# Reading a nanobody's grip on a RelE/ParE family toxin

The surface covered here is mostly helical, with a strand at one edge. It mixes greasy and aromatic side chains with arginines and an aspartate, so a binder meets both oily patches and charge. It belongs to a type II toxin-antitoxin system RelE/ParE family toxin from Phyllobacteriaceae. The binder is a nanobody, a single antibody domain that reaches its target mainly through three variable loops: CDR1, CDR2 and CDR3.

Every structure and every binding outcome below is computed from modeled complexes; none has been measured.

Target sequence: MKLVFLASTKPDLEWFRTYYEKIFPEGAGAARRQYVKAIDNIVFNPYIGRQVGMEGLRKFPVRKTPFAIVYEVFDDRVEIIRIWDQRADPELLELHEEAAVLE

Starting binder sequence: QVQLVESGGGLVQAGGSLRLSCAASGFTISTHSMYWYRQAPGKEREWVAAINSSGDSTRYADSVKGRFTISRDNAKNTVYLQMNSLKPEDTAVYYCNVLRILWYDSNPDYWGQGTQVTVSA

Residue numbers simply count along each chain as shown. In the starting model, the binder's Ser33 in CDR1 hydrogen-bonds to the target's Asp40 and touches Phe44, which also meets Ala50, Asn52, Ser57 and Arg59 from CDR2. CDR3 supplies the rest: Ile101 lies against Val36, Ile39 and Asp40, Trp103 sits among Phe16, Arg17 and Arg32, and Leu99, Asp105 and Asn107 reach the strand residues Leu3 and Phe5.

Each variant is compared with the running best, which changes only when a variant is predicted to beat it.

## Ser33 to Arg with Trp103 to Tyr

Is binding lost with Ser33 to Arg and Trp103 to Tyr?

Prediction: Yes, binding declines sharply, and the starting design remains the running best. Ser33 had bonded to the target's Asp40 through both backbone and side chain, while Trp103 filled a spot beside Phe16, Arg17 and Arg32. The variant has no dependable modeled pose, so its new contacts can't be read. Arginine is much bulkier than serine and tyrosine smaller than tryptophan, so either swap may contribute; the pair doesn't say which.

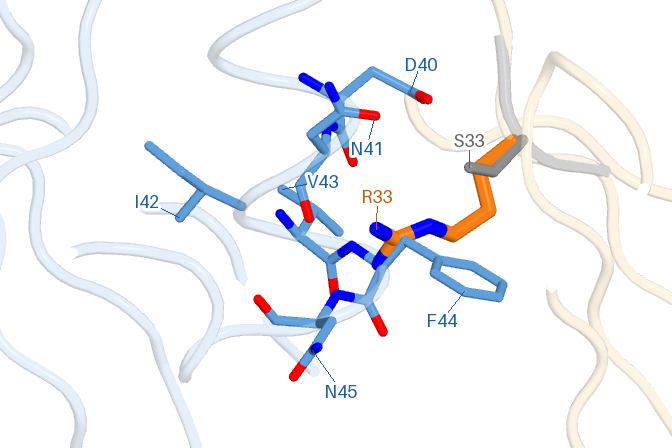
Ser33 to Arg, laid onto the earlier pose, with the old side chain gray, the new one orange and target residues Asp40 to Asn45 blue. Dashes in these pictures mark polar contacts in a single prediction; the text follows the consensus of the predictions, so the two can differ.

## Ile101 to Met

Would you expect Ile101 to Met to loosen this binder's hold on the target?

Prediction: Yes, it loosens greatly, and the replacement is dropped. In CDR3, Ile101 rests against the target's Val36, Ile39 and Asp40. Methionine is also hydrophobic, so loss of greasy character can't be the explanation. Its longer, more flexible chain may suit the spot less well, but the model gives no reliable placement to check that against.

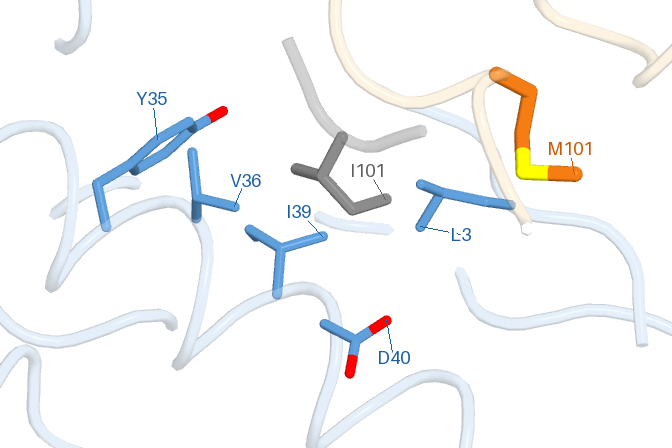
Ile101 to Met, laid onto the earlier pose, near target residues Leu3, Tyr35, Val36, Ile39 and Asp40.

## Ile101 to Lys

Is Ile101 to Lys an upgrade over the running best for binding?

Prediction: No, it's a downgrade, and the isoleucine stays. Lys101 leaves Val36, Ile39 and Asp40 and lies against Phe5 instead. Neighboring Leu102 gains a backbone hydrogen bond to the target's Tyr35 and contact with Val36, while Trp103 loses Phe16. A likely reason is that a charged side chain is a poor substitute for a greasy one in this largely hydrophobic spot.

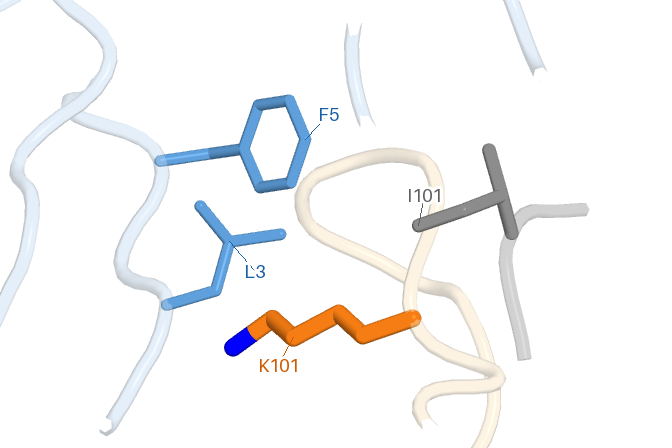
Ile101 to Lys, with the old binder laid onto the new pose, near target residues Leu3 and Phe5.

## Ser57 to Glu with Leu102 to Thr

I'm deciding whether to order the Ser57 to Glu, Leu102 to Thr variant of this binder. Does it bind the target better or worse than the running best?

Prediction: Neither, it's about the same, so the running best is unchanged. In CDR2, residue 57 touches the target's Phe44 as serine and still does as glutamate. In CDR3, residue 102 only grazes Tyr35 either way. Trp103 gains a backbone hydrogen bond to Arg17, without a predicted benefit overall. The modest roles of both side chains probably explain the tolerance.

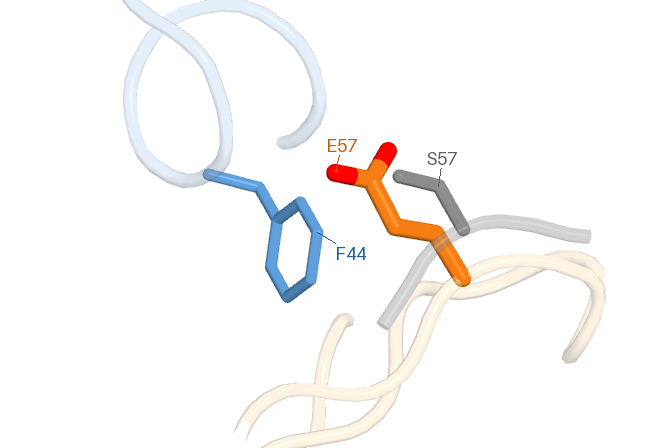
Ser57 to Glu beside target residue Phe44.

## Thr31 to His

Is binding lost with Thr31 to His?

Prediction: Yes, binding declines by a wide margin, and Thr31 is kept. This CDR1 threonine makes only light contact with the target's Val36 and Asp40, so there is little obvious to lose. With histidine, the modeled complex becomes too uncertain to interpret. The contacts don't explain so large a drop.

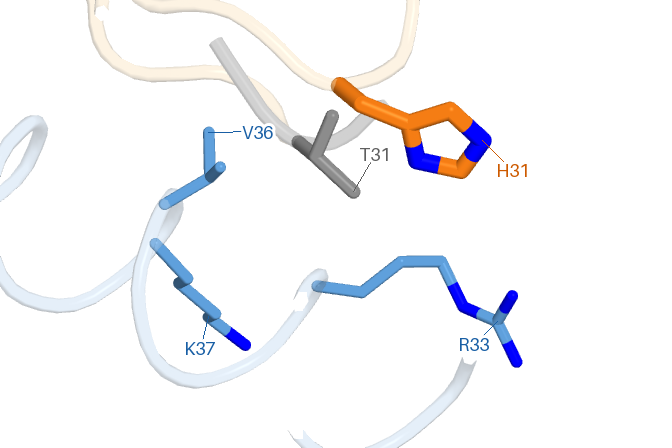
Thr31 to His near target residues Arg33, Val36 and Lys37.

## Thr31 to Glu, His32 to Tyr and Asp105 to Gly

Would you expect Thr31 to Glu, His32 to Tyr and Asp105 to Gly to loosen this binder's hold on the target?

Prediction: No, it tightens it, and all three replacements carry forward in a new running best. In CDR1, Glu31 now comes near the target's Arg33 as well as Val36 and Asp40, and Tyr32 settles against Val36, which His32 only brushed. In CDR3, Gly105 gives up the firmer contact Asp105 had with Phe5. Tyrosine's larger aromatic surface plausibly helps against Val36, but the three changes aren't separated, so none can claim the gain.

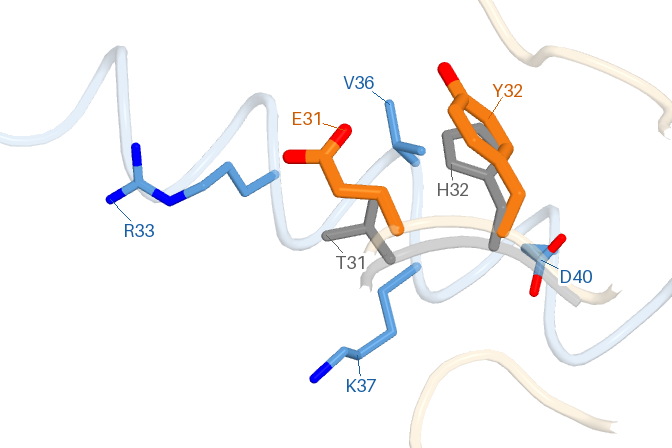
Thr31 to Glu and His32 to Tyr near target residues Arg33, Val36, Lys37 and Asp40.

## Ser57 to Ile

Is Ser57 to Ile an upgrade over the running best for binding?

Prediction: No, it's a sideways move, and Ser57 stays. The CDR2 side chain touches the target's Phe44 before and after. Serine, glutamate and isoleucine differ greatly in polarity, yet all keep this contact, which suggests that the position is not demanding.

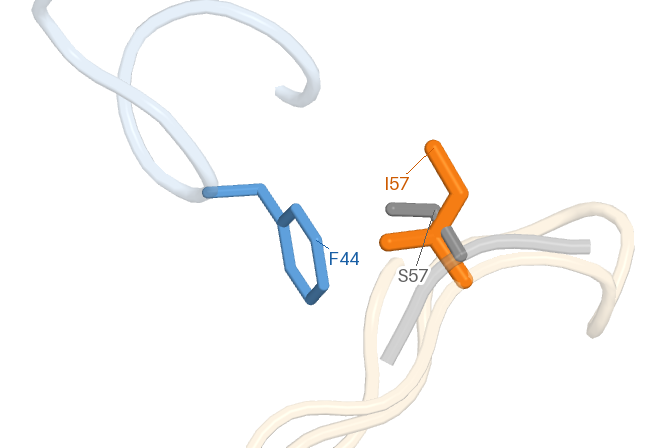
Ser57 to Ile beside target residue Phe44.

## Ser106 to Ala

I'm deciding whether to order the Ser106 to Ala variant of this binder. Does it bind the target better or worse than the running best?

Prediction: Neither, it's about the same, and the serine is retained. Although Ser106 is in CDR3, it has no lasting contact with the target, and neither does Ala106. Removing one small hydroxyl where nothing depends on it would be expected to matter little.

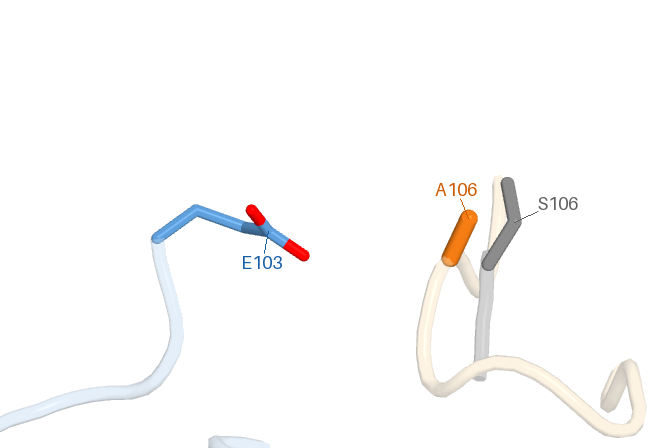
Ser106 to Ala, with target residue Glu103 drawn nearby.

## Tyr32 to His with Ser33 to Leu

Is binding lost with Tyr32 to His and Ser33 to Leu?

Prediction: Yes, binding declines steeply, and neither replacement is kept. The first restores the starting residue at 32, where Tyr32 had lain against the target's Val36. The second removes the serine that bonds to Asp40. Leucine's side chain cannot hydrogen-bond, a plausible part of the problem, but the variant lacks a trustworthy pose and the two effects remain tangled.

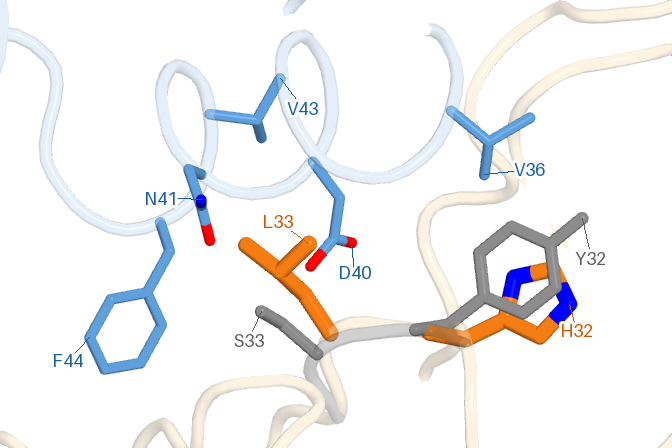
Tyr32 to His and Ser33 to Leu, laid onto the earlier pose, near target residues Val36, Asp40, Asn41, Val43 and Phe44.

## Ser53 to Arg, Ile101 to Thr and Asn107 to Met

Would you expect Ser53 to Arg, Ile101 to Thr and Asn107 to Met to loosen this binder's hold on the target?

Prediction: Yes, it loosens greatly, so the running best stands. In CDR2, Arg53 actually gains a salt bridge with the target's Asp40, a hydrogen bond to Asn41 and contact with Lys37. In CDR3, Thr101 keeps only Ile39 from a patch that had included Tyr35 and Val36, and Met107 loses Leu3. The CDR3 losses may outweigh the new charge pairing, though the trio can't show which change costs most.

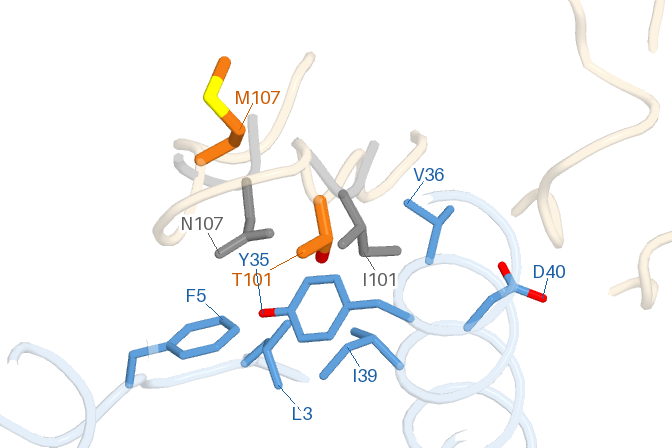
Ile101 to Thr and Asn107 to Met near target residues Leu3, Phe5, Tyr35, Val36, Ile39 and Asp40.

## Ser57 to Ile, Ile101 to Lys and Gly105 to Ala

Is the combination of Ser57 to Ile, Ile101 to Lys and Gly105 to Ala an upgrade over the running best for binding?

Prediction: No, it's a large downgrade, and all three are set aside. Ser57 to Ile was neutral alone, and Ile101 to Lys was unfavorable in the starting design, so the lysine is a reasonable suspect. Gly105, which lightly touches the target's Phe5 and Leu13, changes here too. No usable pose emerges to divide the blame.

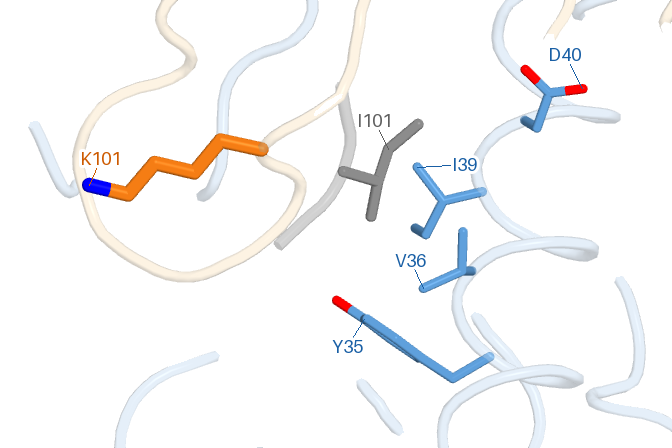
Ile101 to Lys near target residues Tyr35, Val36, Ile39 and Asp40.

## Glu31 to Gln with Gly105 to Ile

I'm deciding whether to order the Glu31 to Gln, Gly105 to Ile variant of this binder. Does it bind the target better or worse than the running best?

Prediction: Worse; binding drops heavily, and both original residues remain. Glu31 had passed near the target's Arg33, Val36 and Asp40, and Gly105 near Phe5 and Leu13. Gln31 removes a negative charge, while Ile105 adds bulk where there was no side chain. Either might hurt, but the modeled arrangement is too unsure to tell.

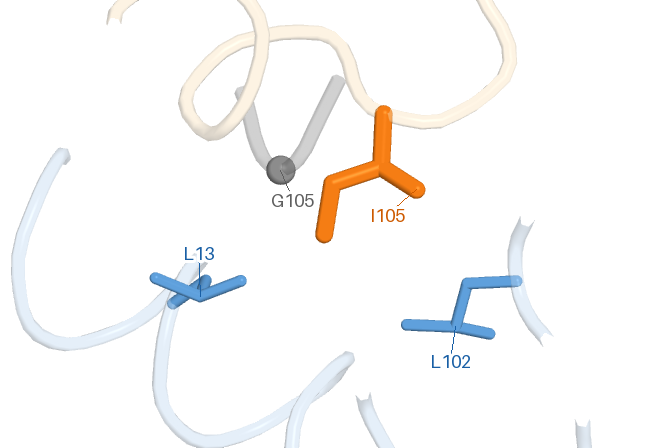
Gly105 to Ile near target residues Leu13 and Leu102.

## Ser33 to Asp with Ala50 to Val

Is binding lost with Ser33 to Asp and Ala50 to Val?

Prediction: Yes, binding declines markedly, and neither replacement is adopted. Ser33 bonds to the target's Asp40, and both it and Ala50 touch Phe44. An aspartate at 33 would set negative charge near negative charge, a likely source of repulsion. Valine also adds bulk at 50, and without a firm pose its share stays unknown.

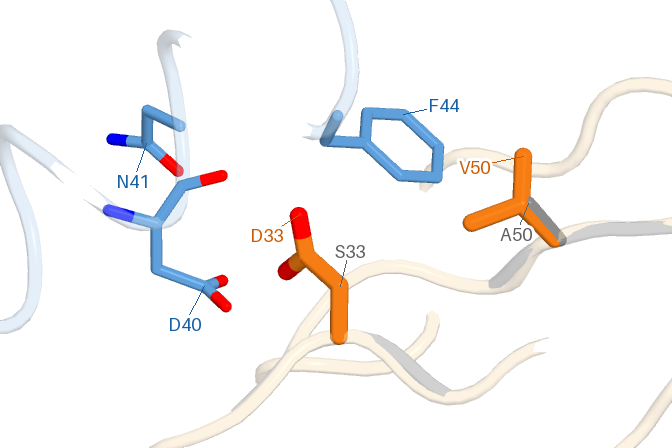
Ser33 to Asp and Ala50 to Val, laid onto the earlier pose, near target residues Asp40, Asn41 and Phe44.

## Ile51 to Asp, Leu99 to Phe and Ser106 to Thr

Would you expect Ile51 to Asp, Leu99 to Phe and Ser106 to Thr to loosen this binder's hold on the target?

Prediction: Yes, it loosens severely, and the running best is untouched. Yet the listed contacts barely suffer: residue 51 still grazes the target's Phe44, Phe99 keeps Leu3 and Val43 while adding Met1, and residue 106 remains without a steady partner. The contacts therefore don't explain the fall, and the three changes can't be ranked.

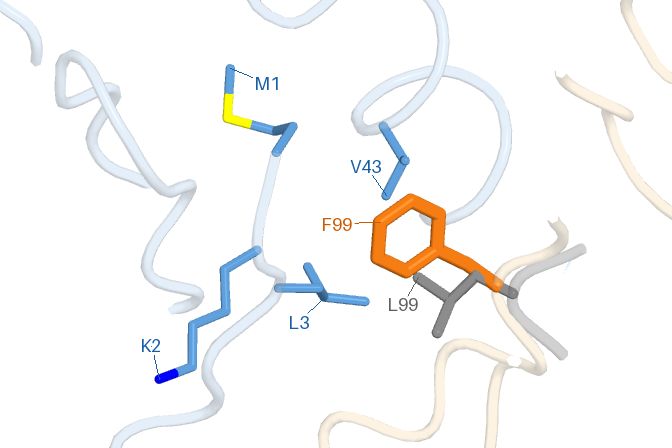
Leu99 to Phe near target residues Met1, Lys2, Leu3 and Val43.

## Asn107 to His

Is Asn107 to His an upgrade over the running best for binding?

Prediction: Yes, it's an upgrade, and His107 joins the running best. In CDR3, Asn107 touched only the target's Leu3. His107 keeps that contact, adds Phe5, and its side chain hydrogen-bonds to Leu3's backbone. Nearby, Tyr104 gains a hydrogen bond to Arg17 as Trp103 loses contact with that arginine. Histidine's ring, both aromatic and polar, plausibly suits this edge of the target.

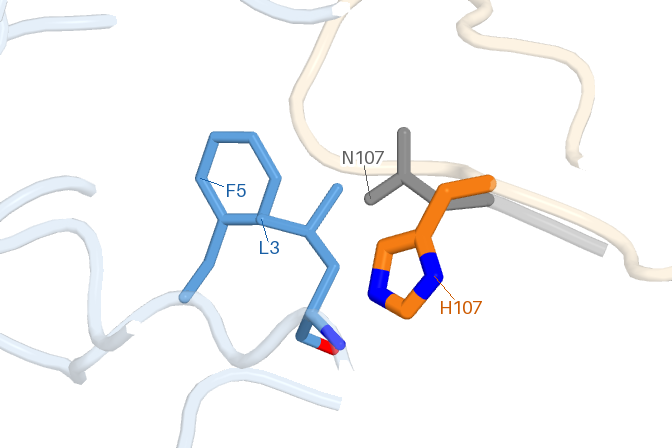
Asn107 to His near target residues Leu3 and Phe5.

## Leu102 to Asp with Tyr104 to Asp

I'm deciding whether to order the Leu102 to Asp, Tyr104 to Asp variant of this binder. Does it bind the target better or worse than the running best?

Prediction: Better; binding improves, and both aspartates carry forward. Asp102 forms a salt bridge with the target's Arg32, where Leu102 had only skimmed Tyr35. Asp104 gives up Tyr104's hydrogen bonds to Arg17 and Glu21, keeping light contact with Leu13 and Arg17. Trp103 gains Ala28 and Arg17, including a backbone hydrogen bond to the latter. Opposite charges meeting at Arg32 may well help, but the two replacements were not tested apart.

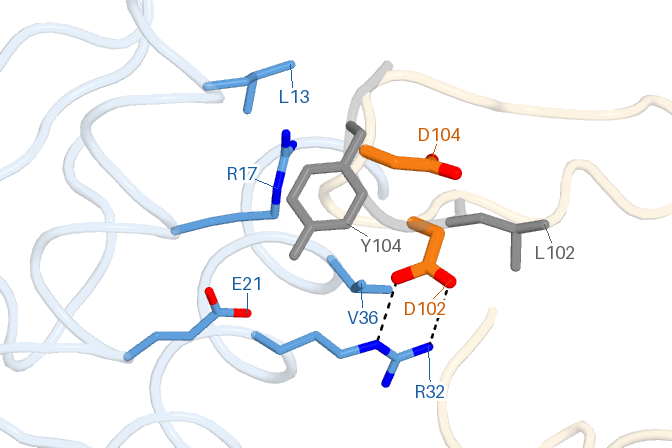
Leu102 to Asp and Tyr104 to Asp near target residues Leu13, Arg17, Glu21, Arg32 and Val36.

## Glu31 to Thr

Is binding lost with Glu31 to Thr?

Prediction: No, it's preserved at about the same level, and Glu31 stays in the running best. Glu31 had light contacts with the target's Arg32, Arg33, Val36 and Asp40; Thr31 instead rests more firmly on Val36, while Trp103 also picks up Tyr20. The glutamate's charge seems to add little here, perhaps because its contacts were slight.

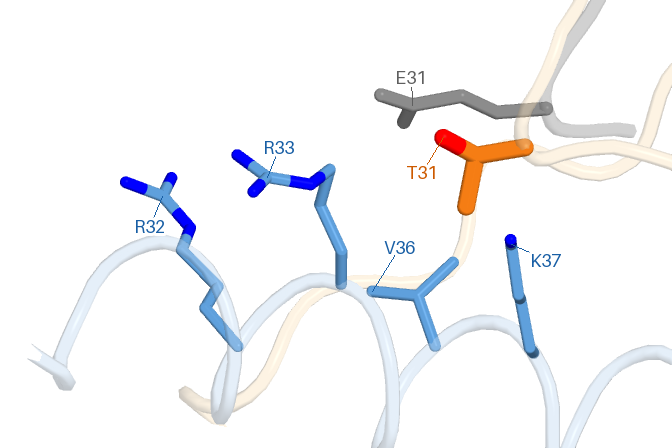
Glu31 to Thr near target residues Arg32, Arg33, Val36 and Lys37.

## Arg59 to Tyr, Ile101 to Val and Gly105 to Phe

Would you expect Arg59 to Tyr, Ile101 to Val and Gly105 to Phe to loosen this binder's hold on the target?

Prediction: Yes, it loosens drastically, and none of the three is kept. In CDR2, Tyr59 holds on to the target's Phe44 and gains a hydrogen bond to Asn45. In CDR3, Phe105 reaches Phe5, Thr9, Lys10 and Leu13, but the smaller Val101 retains only Ile39, losing Val36 and Asp40. That loss may matter, though the combination hides each change's share.

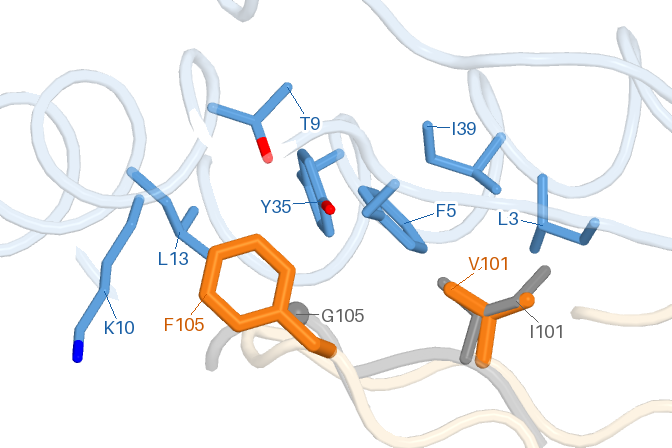
Ile101 to Val and Gly105 to Phe near target residues Leu3, Phe5, Thr9, Lys10, Leu13, Tyr35 and Ile39.

## The overall best design

The overall best is the variant that added Asp102 and Asp104. Relative to the start it carries Glu31, Tyr32, Asp102, Asp104, Gly105 and His107, and it is predicted to bind far better.

Final binder sequence: QVQLVESGGGLVQAGGSLRLSCAASGFTISEYSMYWYRQAPGKEREWVAAINSSGDSTRYADSVKGRFTISRDNAKNTVYLQMNSLKPEDTAVYYCNVLRIDWDGSHPDYWGQGTQVTVSA

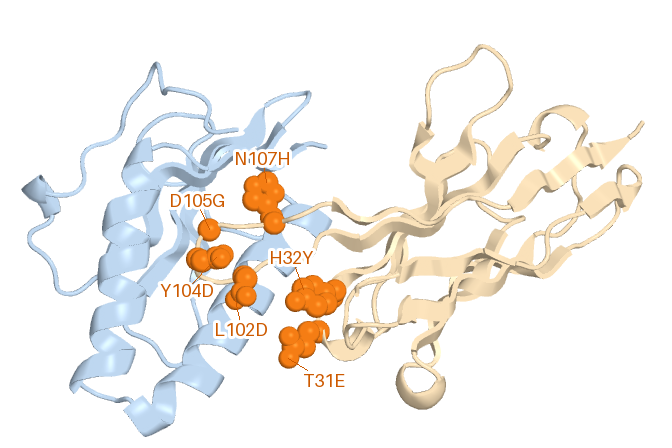
The whole final complex, with the target pale blue, the binder pale orange and the side chains that differ from the start as orange spheres.

## What this target wants from a binder

The predictions favor a small, polar serine at binder position 33, bonded to the target's Asp40 and touching Phe44. Arginine, leucine and aspartate there all accompany large predicted losses, though always alongside another change. At 101 the evidence is cleaner: isoleucine suits the patch around Val36 and Ile39, while methionine and lysine each fare worse alone. Threonine and valine appear only in combinations that also do poorly.

Keeping tryptophan at 103 looks sensible, since in the final model it touches Phe16, Arg17, Ala28, Ala31, Arg32 and Tyr35. Its only replacement, tyrosine, came with a change at 33, so its own value is unproven. Histidine at 107 has the clearest support of any gain, because it was changed alone; it meets Leu3 and Phe5.

Acidic residues at 102 and 104 are favored as a pair, with Asp102 facing Arg32. Tyrosine at 32 and glycine at 105 belong to a favorable trio, and later variants that replace either one do poorly, but again never in isolation. At 31, threonine and glutamate look interchangeable, whereas histidine is best avoided. Position 57 tolerates varied side chains, and alanine at 106 is neutral.

The broader caution is that added contacts don't guarantee a better prediction. Arg53 gains a salt bridge and Phe105 gains several neighbors, yet both sit in variants predicted to bind far worse. The predictions favor protecting Ser33 and Ile101 first, then adding charge or aromatic surface where the target offers a matching partner.